The starting design was a 72-residue minibinder that sat against a largely helical patch of its target, a HAD family hydrolase from Lactobacillaceae.

Target sequence: MTYKTILFDVDNTLIDSASIAANVFHDVIATYGVDIPVQQLRNLVGLPTDKILEQLQIEPAAEIAANYVKKISAYKDNLHFFDGIQTTWKRLKNNGIDTGIVTSRTMAEVKSDLANFPEITHSKIIVTADKTSEHKPSGAPLEFAMKQNGLVKNETIYVGDTVYDMQAAFDAKIDFASATWGALPNADFSEATYQLEHPYELLNL

Starting binder sequence: SETRDKIEEFRRNPTHDLLIDIFVLLMRNYSDKDPTPEAKAAKAAKRAMFKSMDPNDPEVQKALDDFLKAAQ

Computed backbone of the complex, before any changes:
């Protein structure tokens, strides 16, 4: 069964936001004498910063969190696609598959932080958080995307890295594929329509 | 078959684009549930490419060669 439209989350689905966050967090805690491998931090940075510091028992937590916020702001220009995403995006488009964005970022954030990603910023379909009053795990952002663009539910699939993305897709009555490459290790995608381990698997939907 | 032909082309000119083409053909033509030796070799090749989409990786090249042998 071939979908005509694939809608994507951005952070930790297309863009490796967690790797940047993990590297910045590693650098900040290193200045306090804490040496935790970046790979271990990568699996934690989907949590709120204060929760991470509590779980790792790192002090002084308030100072570290403040320094992290300052430093991560300077690294927004270092964002990058996950390996294989840019090639997959190009091949989907060349095969006549419409690609679109449904993101928890605001349009202002998309324009300011993602300017180097024309695949995202010039997408035909962009639904940002400021377009709807209800947000994921509500299906409202996906319903808005489909209504505004005349999309057919059984020909549309949503790709995201969280259980909240999956819940939004099912609330909107469309299929969901987990972007497992960006997901937390403990995310439960057992009810997803597809569980994808590599972006190239999107070429076989 | 198109899959065999594409792998032979890759062996002569191992490019990233040919490797992606082969991955898509293996996904399309071979179910992971199929217990036949050819489908099992296809599954192993897909796993190797999943771990490394590098046309010069010896494990990828070996997995594709093993698939060709199983497909005889």
């Amino acid at each position: 069964m071939t979908y005509k439209t694939i809608l994507f989350d951005v952070d930790n689905t297309l863009i490796d936001s967690a790797s940047i966050a993990a590297n910045v967090f590693h650098d900040v805690i290193a200045t306090y004498g804490v040496d935790i491998p970046v790979q271990q931090l990568r699996n934690l940075v989907g949590l709120p910063t204060d929760k991470i510091l509590e779980q790792l028992q790192i002090e002084p937590a308030a100072e570290i969190a403040a320094n992290y916020v300052k430093k991560i702001s300077a690294y927004k220009d270092n964002l990058h696609f996950f390996d294989g995403i840019q090639t997959t995006w190009k091949r989907l488009k060349n095969n006549g598959i419409d690609t679109g964005i449904v993101t928890s970022r605001t349009m202002a954030e998309v324009k300011s932080d993602l300017a180097n990603f024309p695949e995202i910023t010039h997408s035909k379909i962009i639904v940002t958080a400021d377009k709807t009053s209800e947000h994921k795990p509500s299906g409202a952002p996906l319903e808005f995307a489909m209504k505004q663009n005349g999309l057919v539910k059984n020909e549309t699939i949503y790709v995201g890295d969280t259980v909240y993305d999956m819940q939004a897709a099912f609330d909107a009555k469309i299929d969901f594929a987990s972007a497992t490459w960006g997901a937390l290790p403990n995310a439960d995608f057992s009810e997803a329509t597809y569980q994808l381990e590599h972006p190239y698997e999107l070429l076989n939907l | 078959s198109e899959t065999r032909d594409k792998i032979e082309e890759f062996r002569r000119n191992p490019t990233h684009d040919l490797l992606i083409d082969i991955f898509v053909l293996l996904m399309r033509n071979y179910s992971d549930k199929d217990p036949t030796p050819e489908a099992k070799a296809a599954k192993a090749a897909k796993r190797a490419m999943f771990k490394s989409m590098d046309p010069n990786d010896p494990e990828v090249q070996k997995a594709l060669d093993d698939f060709l042998k199983a497909a005889q």

The binder's second helix supplied most of the interface. Its Asp17 and Asp21 formed salt bridges with target Arg91, and Asp17 also shared a backbone hydrogen bond with that residue. Along the same helix, Ile20 lay against target Arg91 and Tyr200, Phe23 against target Tyr200, Val24 against target Leu203, and Met27 against target Glu201 and Asn204. Phe50, in the binder's third helix, met target loop residues Glu197 and His198, while Met53, in a binder loop, reached target Tyr200.

Every structure here was predicted, and every binding outcome was inferred from those predictions rather than measured.

## Design 1: p.Phe50Ile

The mutation p.Phe50Ile replaced the binder ring that had rested on target Glu197 and His198. For this binder, it was predicted to help binding greatly, and the design became the current lead. Ile50 made only light contact with target Glu197, His198 and Glu201. Since a looser contact fared better, the ring may have been too bulky to sit comfortably against this loop.

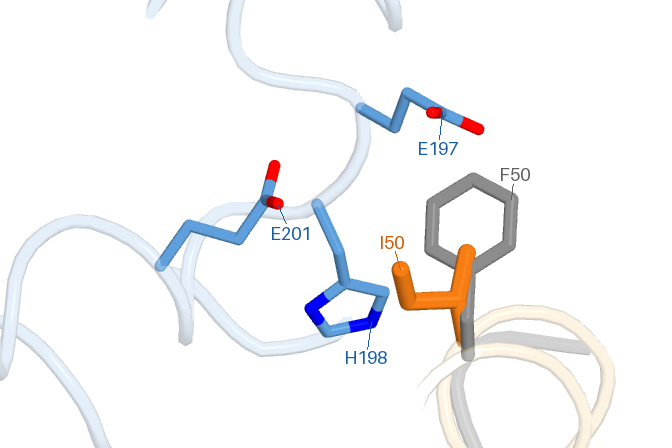
The p.Phe50Ile site, with the old side chain in gray, the new one in orange, and target Glu197, His198 and Glu201 in blue. These views use one predicted model apiece and draw its polar contacts as dashes; the discussion ignores those that don't recur across predictions.

## Design 2: p.Phe23Val

In the current lead, binder Phe23 lay against target Tyr200 and Glu201, and p.Phe23Val shortened it. Compared with that lead, predicted binding was far worse. Val23 found no consistent partner, and binder Met27 lost its packing against target Asn204. Valine was probably too short to span the gap that the ring had filled.

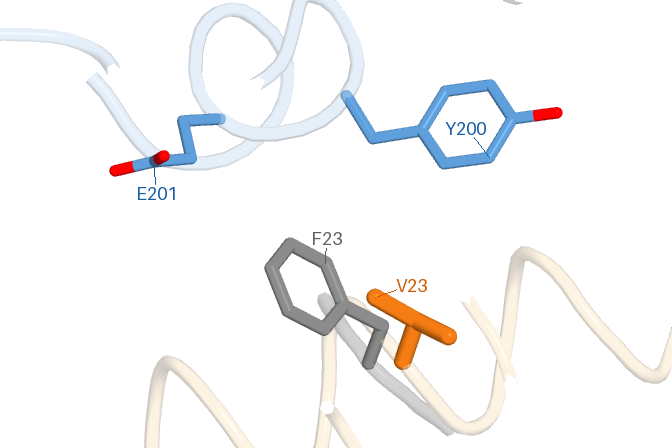
Binder p.Phe23Val beside target Tyr200 and Glu201.

## Design 3: p.Met53Leu

The mutation p.Met53Leu put a branched side chain in place of the flexible methionine touching target Tyr200. Carrying it, the binder was expected to attach much less firmly. Leu53 met both His198 and Tyr200 of the target, so lost contact did not explain the result. Leucine's shape may have suited the site poorly.

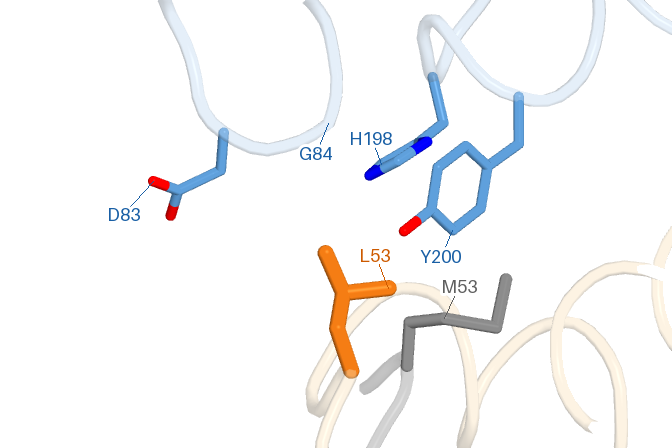
Binder p.Met53Leu with target Asp83, Gly84, His198 and Tyr200.

## Design 4: p.Phe23Ile

With p.Phe23Ile, the binder ring against target Tyr200 and Glu201 became a branched aliphatic group. The predictions made much weaker binding plausible. Ile23 kept only target Tyr200, while binder Met27 gained contact with that tyrosine and lost target Asn204. As with valine, hydrophobic character apparently could not substitute for the reach and flat face of phenylalanine.

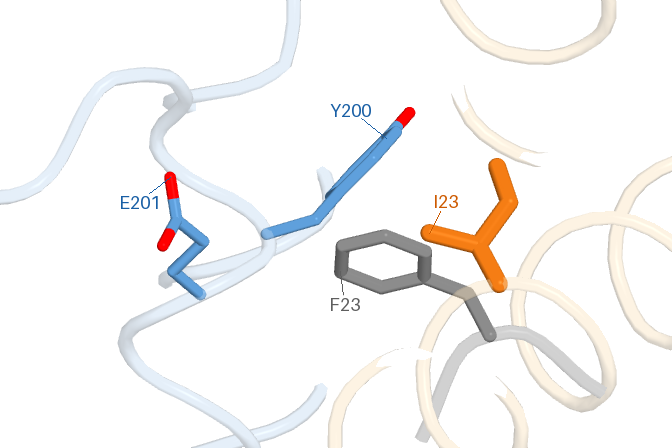
Binder p.Phe23Ile beside target Tyr200 and Glu201.

## Design 5: p.Arg28Tyr

Binder Arg28 only grazed target Met1 and Asn204 before p.Arg28Tyr made it aromatic. The computed verdict was that binding worsened sharply. The variant could not be placed reliably on the target, so its contacts offered no explanation. A rigid ring may be hard to accommodate at this edge of the interface.

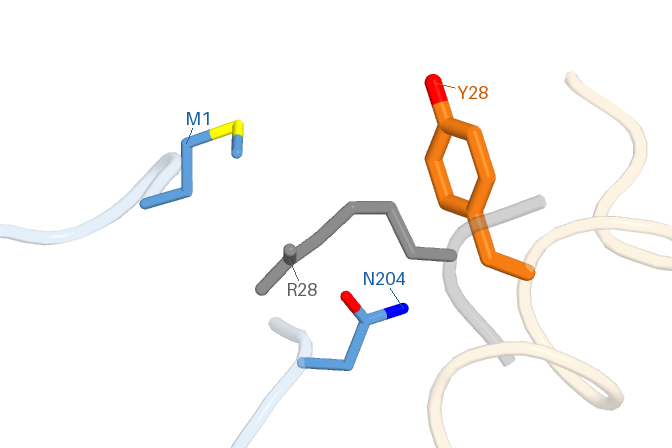
Binder p.Arg28Tyr, laid onto the earlier design's pose, with target Met1 and Asn204.

## Design 6: p.Arg28Gln

The mutation p.Arg28Gln removed the charge from the same binder position, which had brushed target Met1 and Asn204. For this binder, it was predicted to be roughly binding-neutral, and it was not carried forward. Gln28 retained a faint contact with target Asn204. Arginine's positive charge therefore seemed to contribute little.

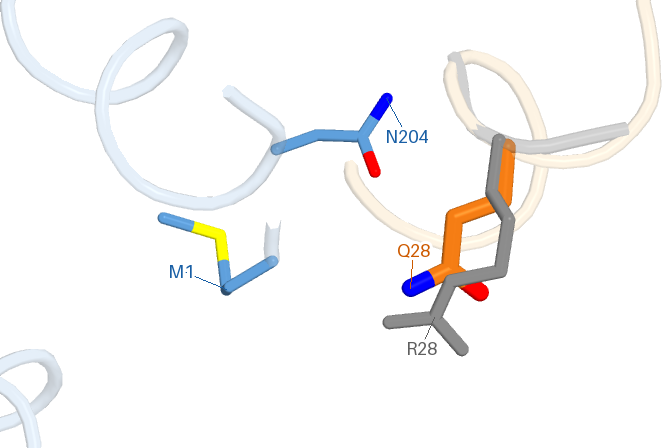
Binder p.Arg28Gln with target Met1 and Asn204.

## Design 7: p.His16Tyr

Binder His16 made slight contact with target Tyr200, and p.His16Tyr enlarged its ring. Against the current lead, modelled binding came out worse. Tyr16 had no stable contact with the target. The larger ring perhaps could not adopt the orientation that had let histidine approach target Tyr200.

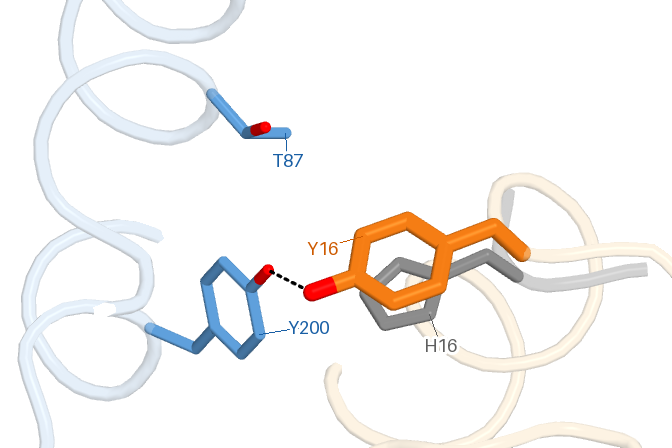
Binder p.His16Tyr with target Thr87 and Tyr200.

## Design 8: p.Ile50Val

The mutation p.Ile50Val trimmed a carbon from the binder side chain that skimmed target Glu197, His198 and Glu201. Carrying it, the binder was predicted to hold on less firmly. Val50 kept only a light touch on target His198. This suggested a preferred size at the position, with phenylalanine too large and valine too small.

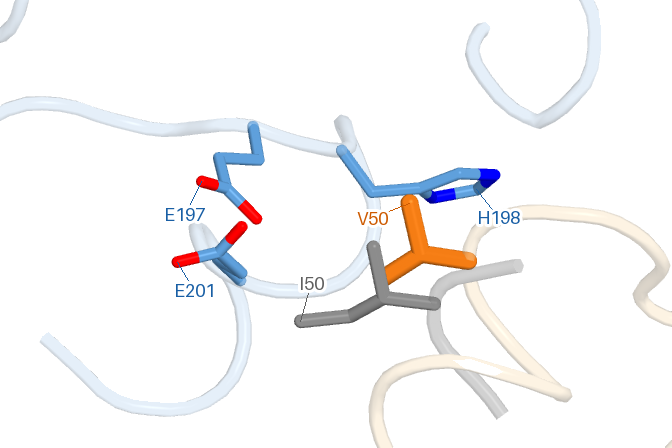
Binder p.Ile50Val with target Glu197, His198 and Glu201.

## Design 9: p.Met53Ile

In p.Met53Ile, the binder methionine resting on target Tyr200 gave way to a side chain branched close to the backbone. With it in place, the modelled binder plausibly bound far worse. Ile53 sat against target His198 instead of Tyr200, and binder Ile20 gained contact with target Thr87. Losing the tyrosine may have mattered, but leucine had kept it and also fared badly, pointing to a broader mismatch with branched aliphatic shapes.

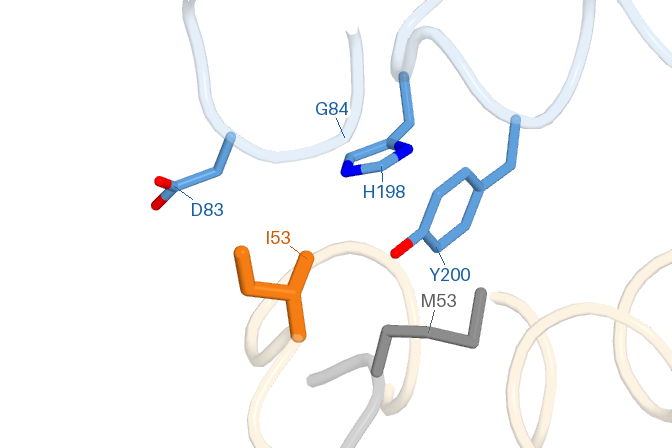
Binder p.Met53Ile with target Asp83, Gly84, His198 and Tyr200.

## Design 10: p.Met27Gly

The mutation p.Met27Gly removed the binder side chain lying across target Glu201 and Asn204. The predicted verdict was improved binding, and this design, which retained Ile50, became the current lead.

Gly27 scarcely reached target Asn204, but other binder residues gained contacts. Phe23 formed a backbone hydrogen bond with target Asn204, His16 settled against target Tyr200, and Ile50 against target Glu201. Glycine usually destabilizes a helix, yet here removing the methionine may have let the surrounding surface seat more closely.

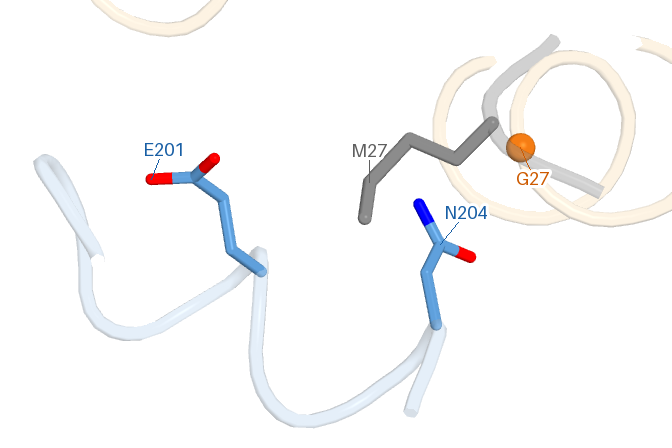
Binder p.Met27Gly beside target Glu201 and Asn204.

## Design 11: p.Met53Phe

In the new lead, binder Met53 contacted both His198 and Tyr200 of the target, and p.Met53Phe made it aromatic. For this binder, the mutation was predicted to help binding, and it joined Ile50 and Gly27 in the current lead. Phe53 kept the same partners, while binder Ile50 lost its packing against target His198. A flat, nonpolar ring probably complemented the target's histidine and tyrosine rings better than a flexible chain did.

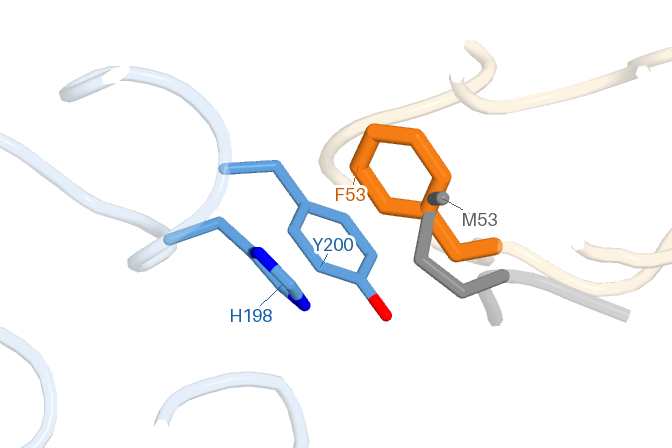
Binder p.Met53Phe beside target His198 and Tyr200.

## Design 12: p.Phe23Leu

The mutation p.Phe23Leu replaced a binder residue that now lay against target Tyr200, Glu201 and Asn204, with a backbone hydrogen bond to the last. Relative to the current lead, computed binding was worse. Leu23 preserved the hydrogen bond but packed only against target Tyr200. Like valine and isoleucine, it seemed unable to cover as much of the target helix as the ring did.

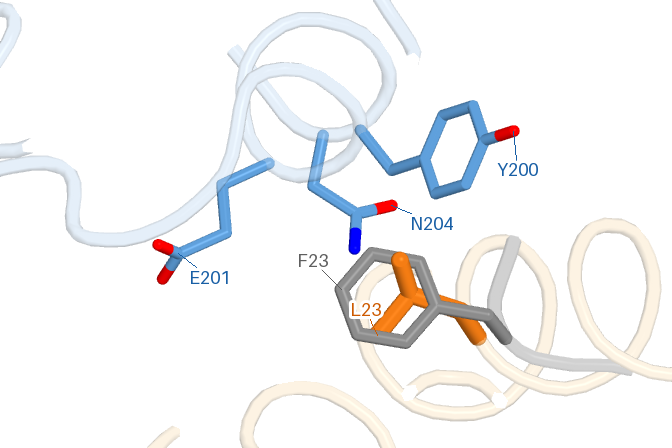
Binder p.Phe23Leu with target Tyr200, Glu201 and Asn204.

## Design 13: p.Phe53Leu

With p.Phe53Leu, leucine took the place of the binder ring against target His198 and Tyr200. The resulting binder was expected to attach far less firmly. Leu53 kept both partners, and binder Ile50 regained target His198, but binder His16 lost its packing against target Tyr200. Leucine had now fared poorly here in two backgrounds, suggesting that shape mattered more than simply reaching the same residues.

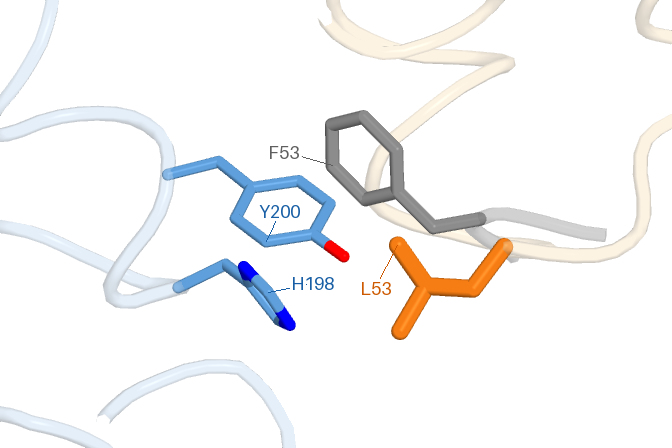
Binder p.Phe53Leu beside target His198 and Tyr200.

## Design 14: p.Ile20Val

Binder Ile20 rested on target Arg91 and Tyr200, and p.Ile20Val shortened it. Going by the prediction, the binder plausibly bound about the same, and the lead kept isoleucine. Val20 held both contacts, and binder Ile50 picked up target His198. The extra carbon of isoleucine appeared dispensable here.

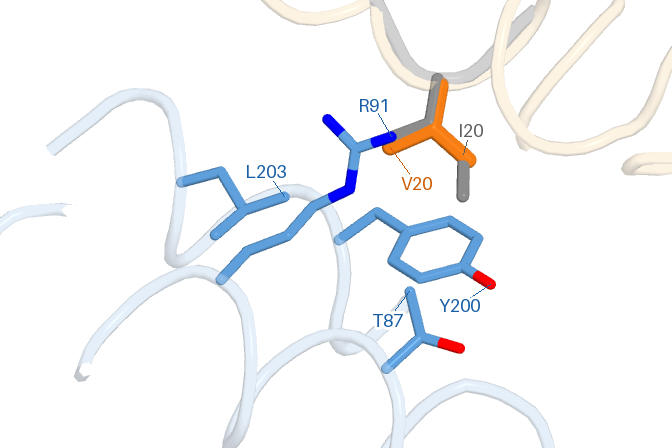
Binder p.Ile20Val with target Thr87, Arg91, Tyr200 and Leu203.

## Design 15: p.Phe53Tyr

The mutation p.Phe53Tyr added a hydroxyl to the binder ring contacting target His198 and Tyr200. The modelled verdict was that binding worsened greatly. Tyr53 kept both partners and binder Ile50 gained target His198, so the contacts gave no clear cause. The hydroxyl may have been crowded, or shielded from water without a hydrogen-bond partner to compensate.

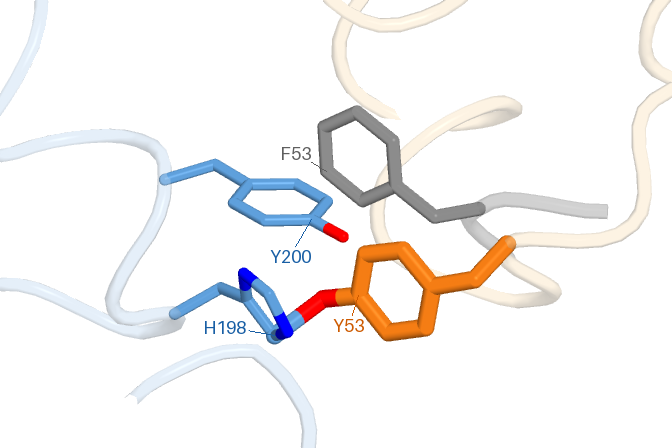
Binder p.Phe53Tyr beside target His198 and Tyr200.

## Design 16: p.Arg28Lys

Binder Arg28 by now only brushed target Asn204, and p.Arg28Lys changed the side chain while keeping its charge. The mutation was computed to be about binding-neutral and was not adopted. Lys28 made no persistent target contact, consistent with a peripheral position that tolerated flexible polar residues.

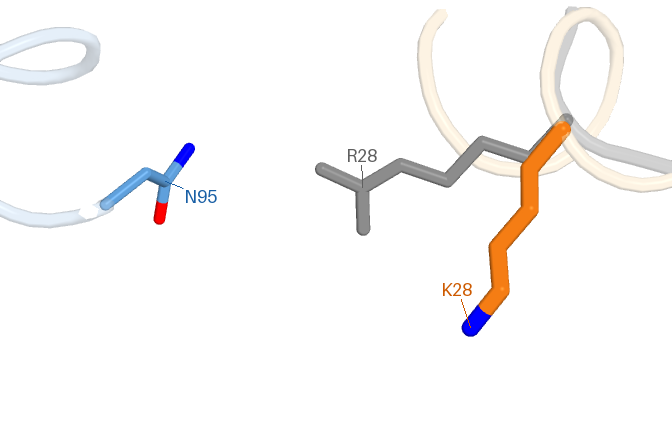
Binder p.Arg28Lys with target Asn95.

## The resulting binder

The best design overall was design 11, carrying p.Met27Gly/p.Phe50Ile/p.Met53Phe. It was predicted to bind far better than the starting design, and its interface was modelled with confidence.

Final binder sequence: SETRDKIEEFRRNPTHDLLIDIFVLLGRNYSDKDPTPEAKAAKAAKRAMIKSFDPNDPEVQKALDDFLKAAQ

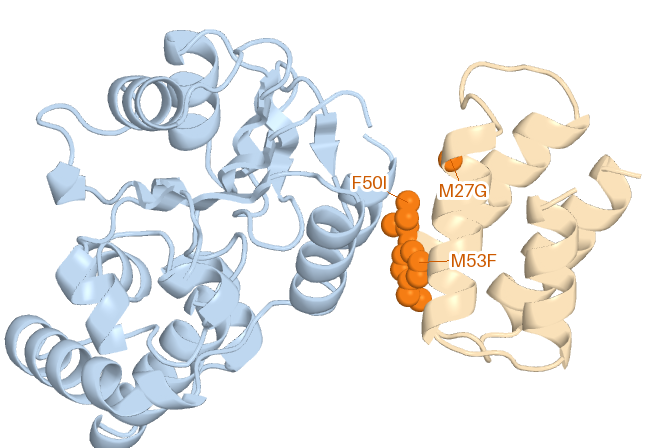
The whole final complex, with the target in pale blue, the binder in pale orange, and side chains that differ from the start as orange spheres.

## What the predictions favored

The favored interface centered on target Tyr200, which was contacted by binder His16, Ile20, Phe23 and Phe53, with His16 also hydrogen bonding to it. Binder Asp17 and Asp21 paired with target Arg91, and binder Val24 covered target Leu203. Those acidic and hydrophobic contacts were present at both start and finish, but the residues were never mutated, so their importance went untested.

On the binder, the predictions favored phenylalanine at position 23 over valine, isoleucine or leucine. They also favored it at position 53, where methionine was a weaker option and leucine, isoleucine and even tyrosine carried large penalties. Less bulk was preferred nearby, with isoleucine best of the residues tried at position 50 and glycine better than methionine at position 27. Position 20 accepted isoleucine or valine, and position 28 accepted arginine, glutamine or lysine. The predictions argued against tyrosine at positions 16 and 28, and against either enlarging Ile50 to phenylalanine or trimming it to valine.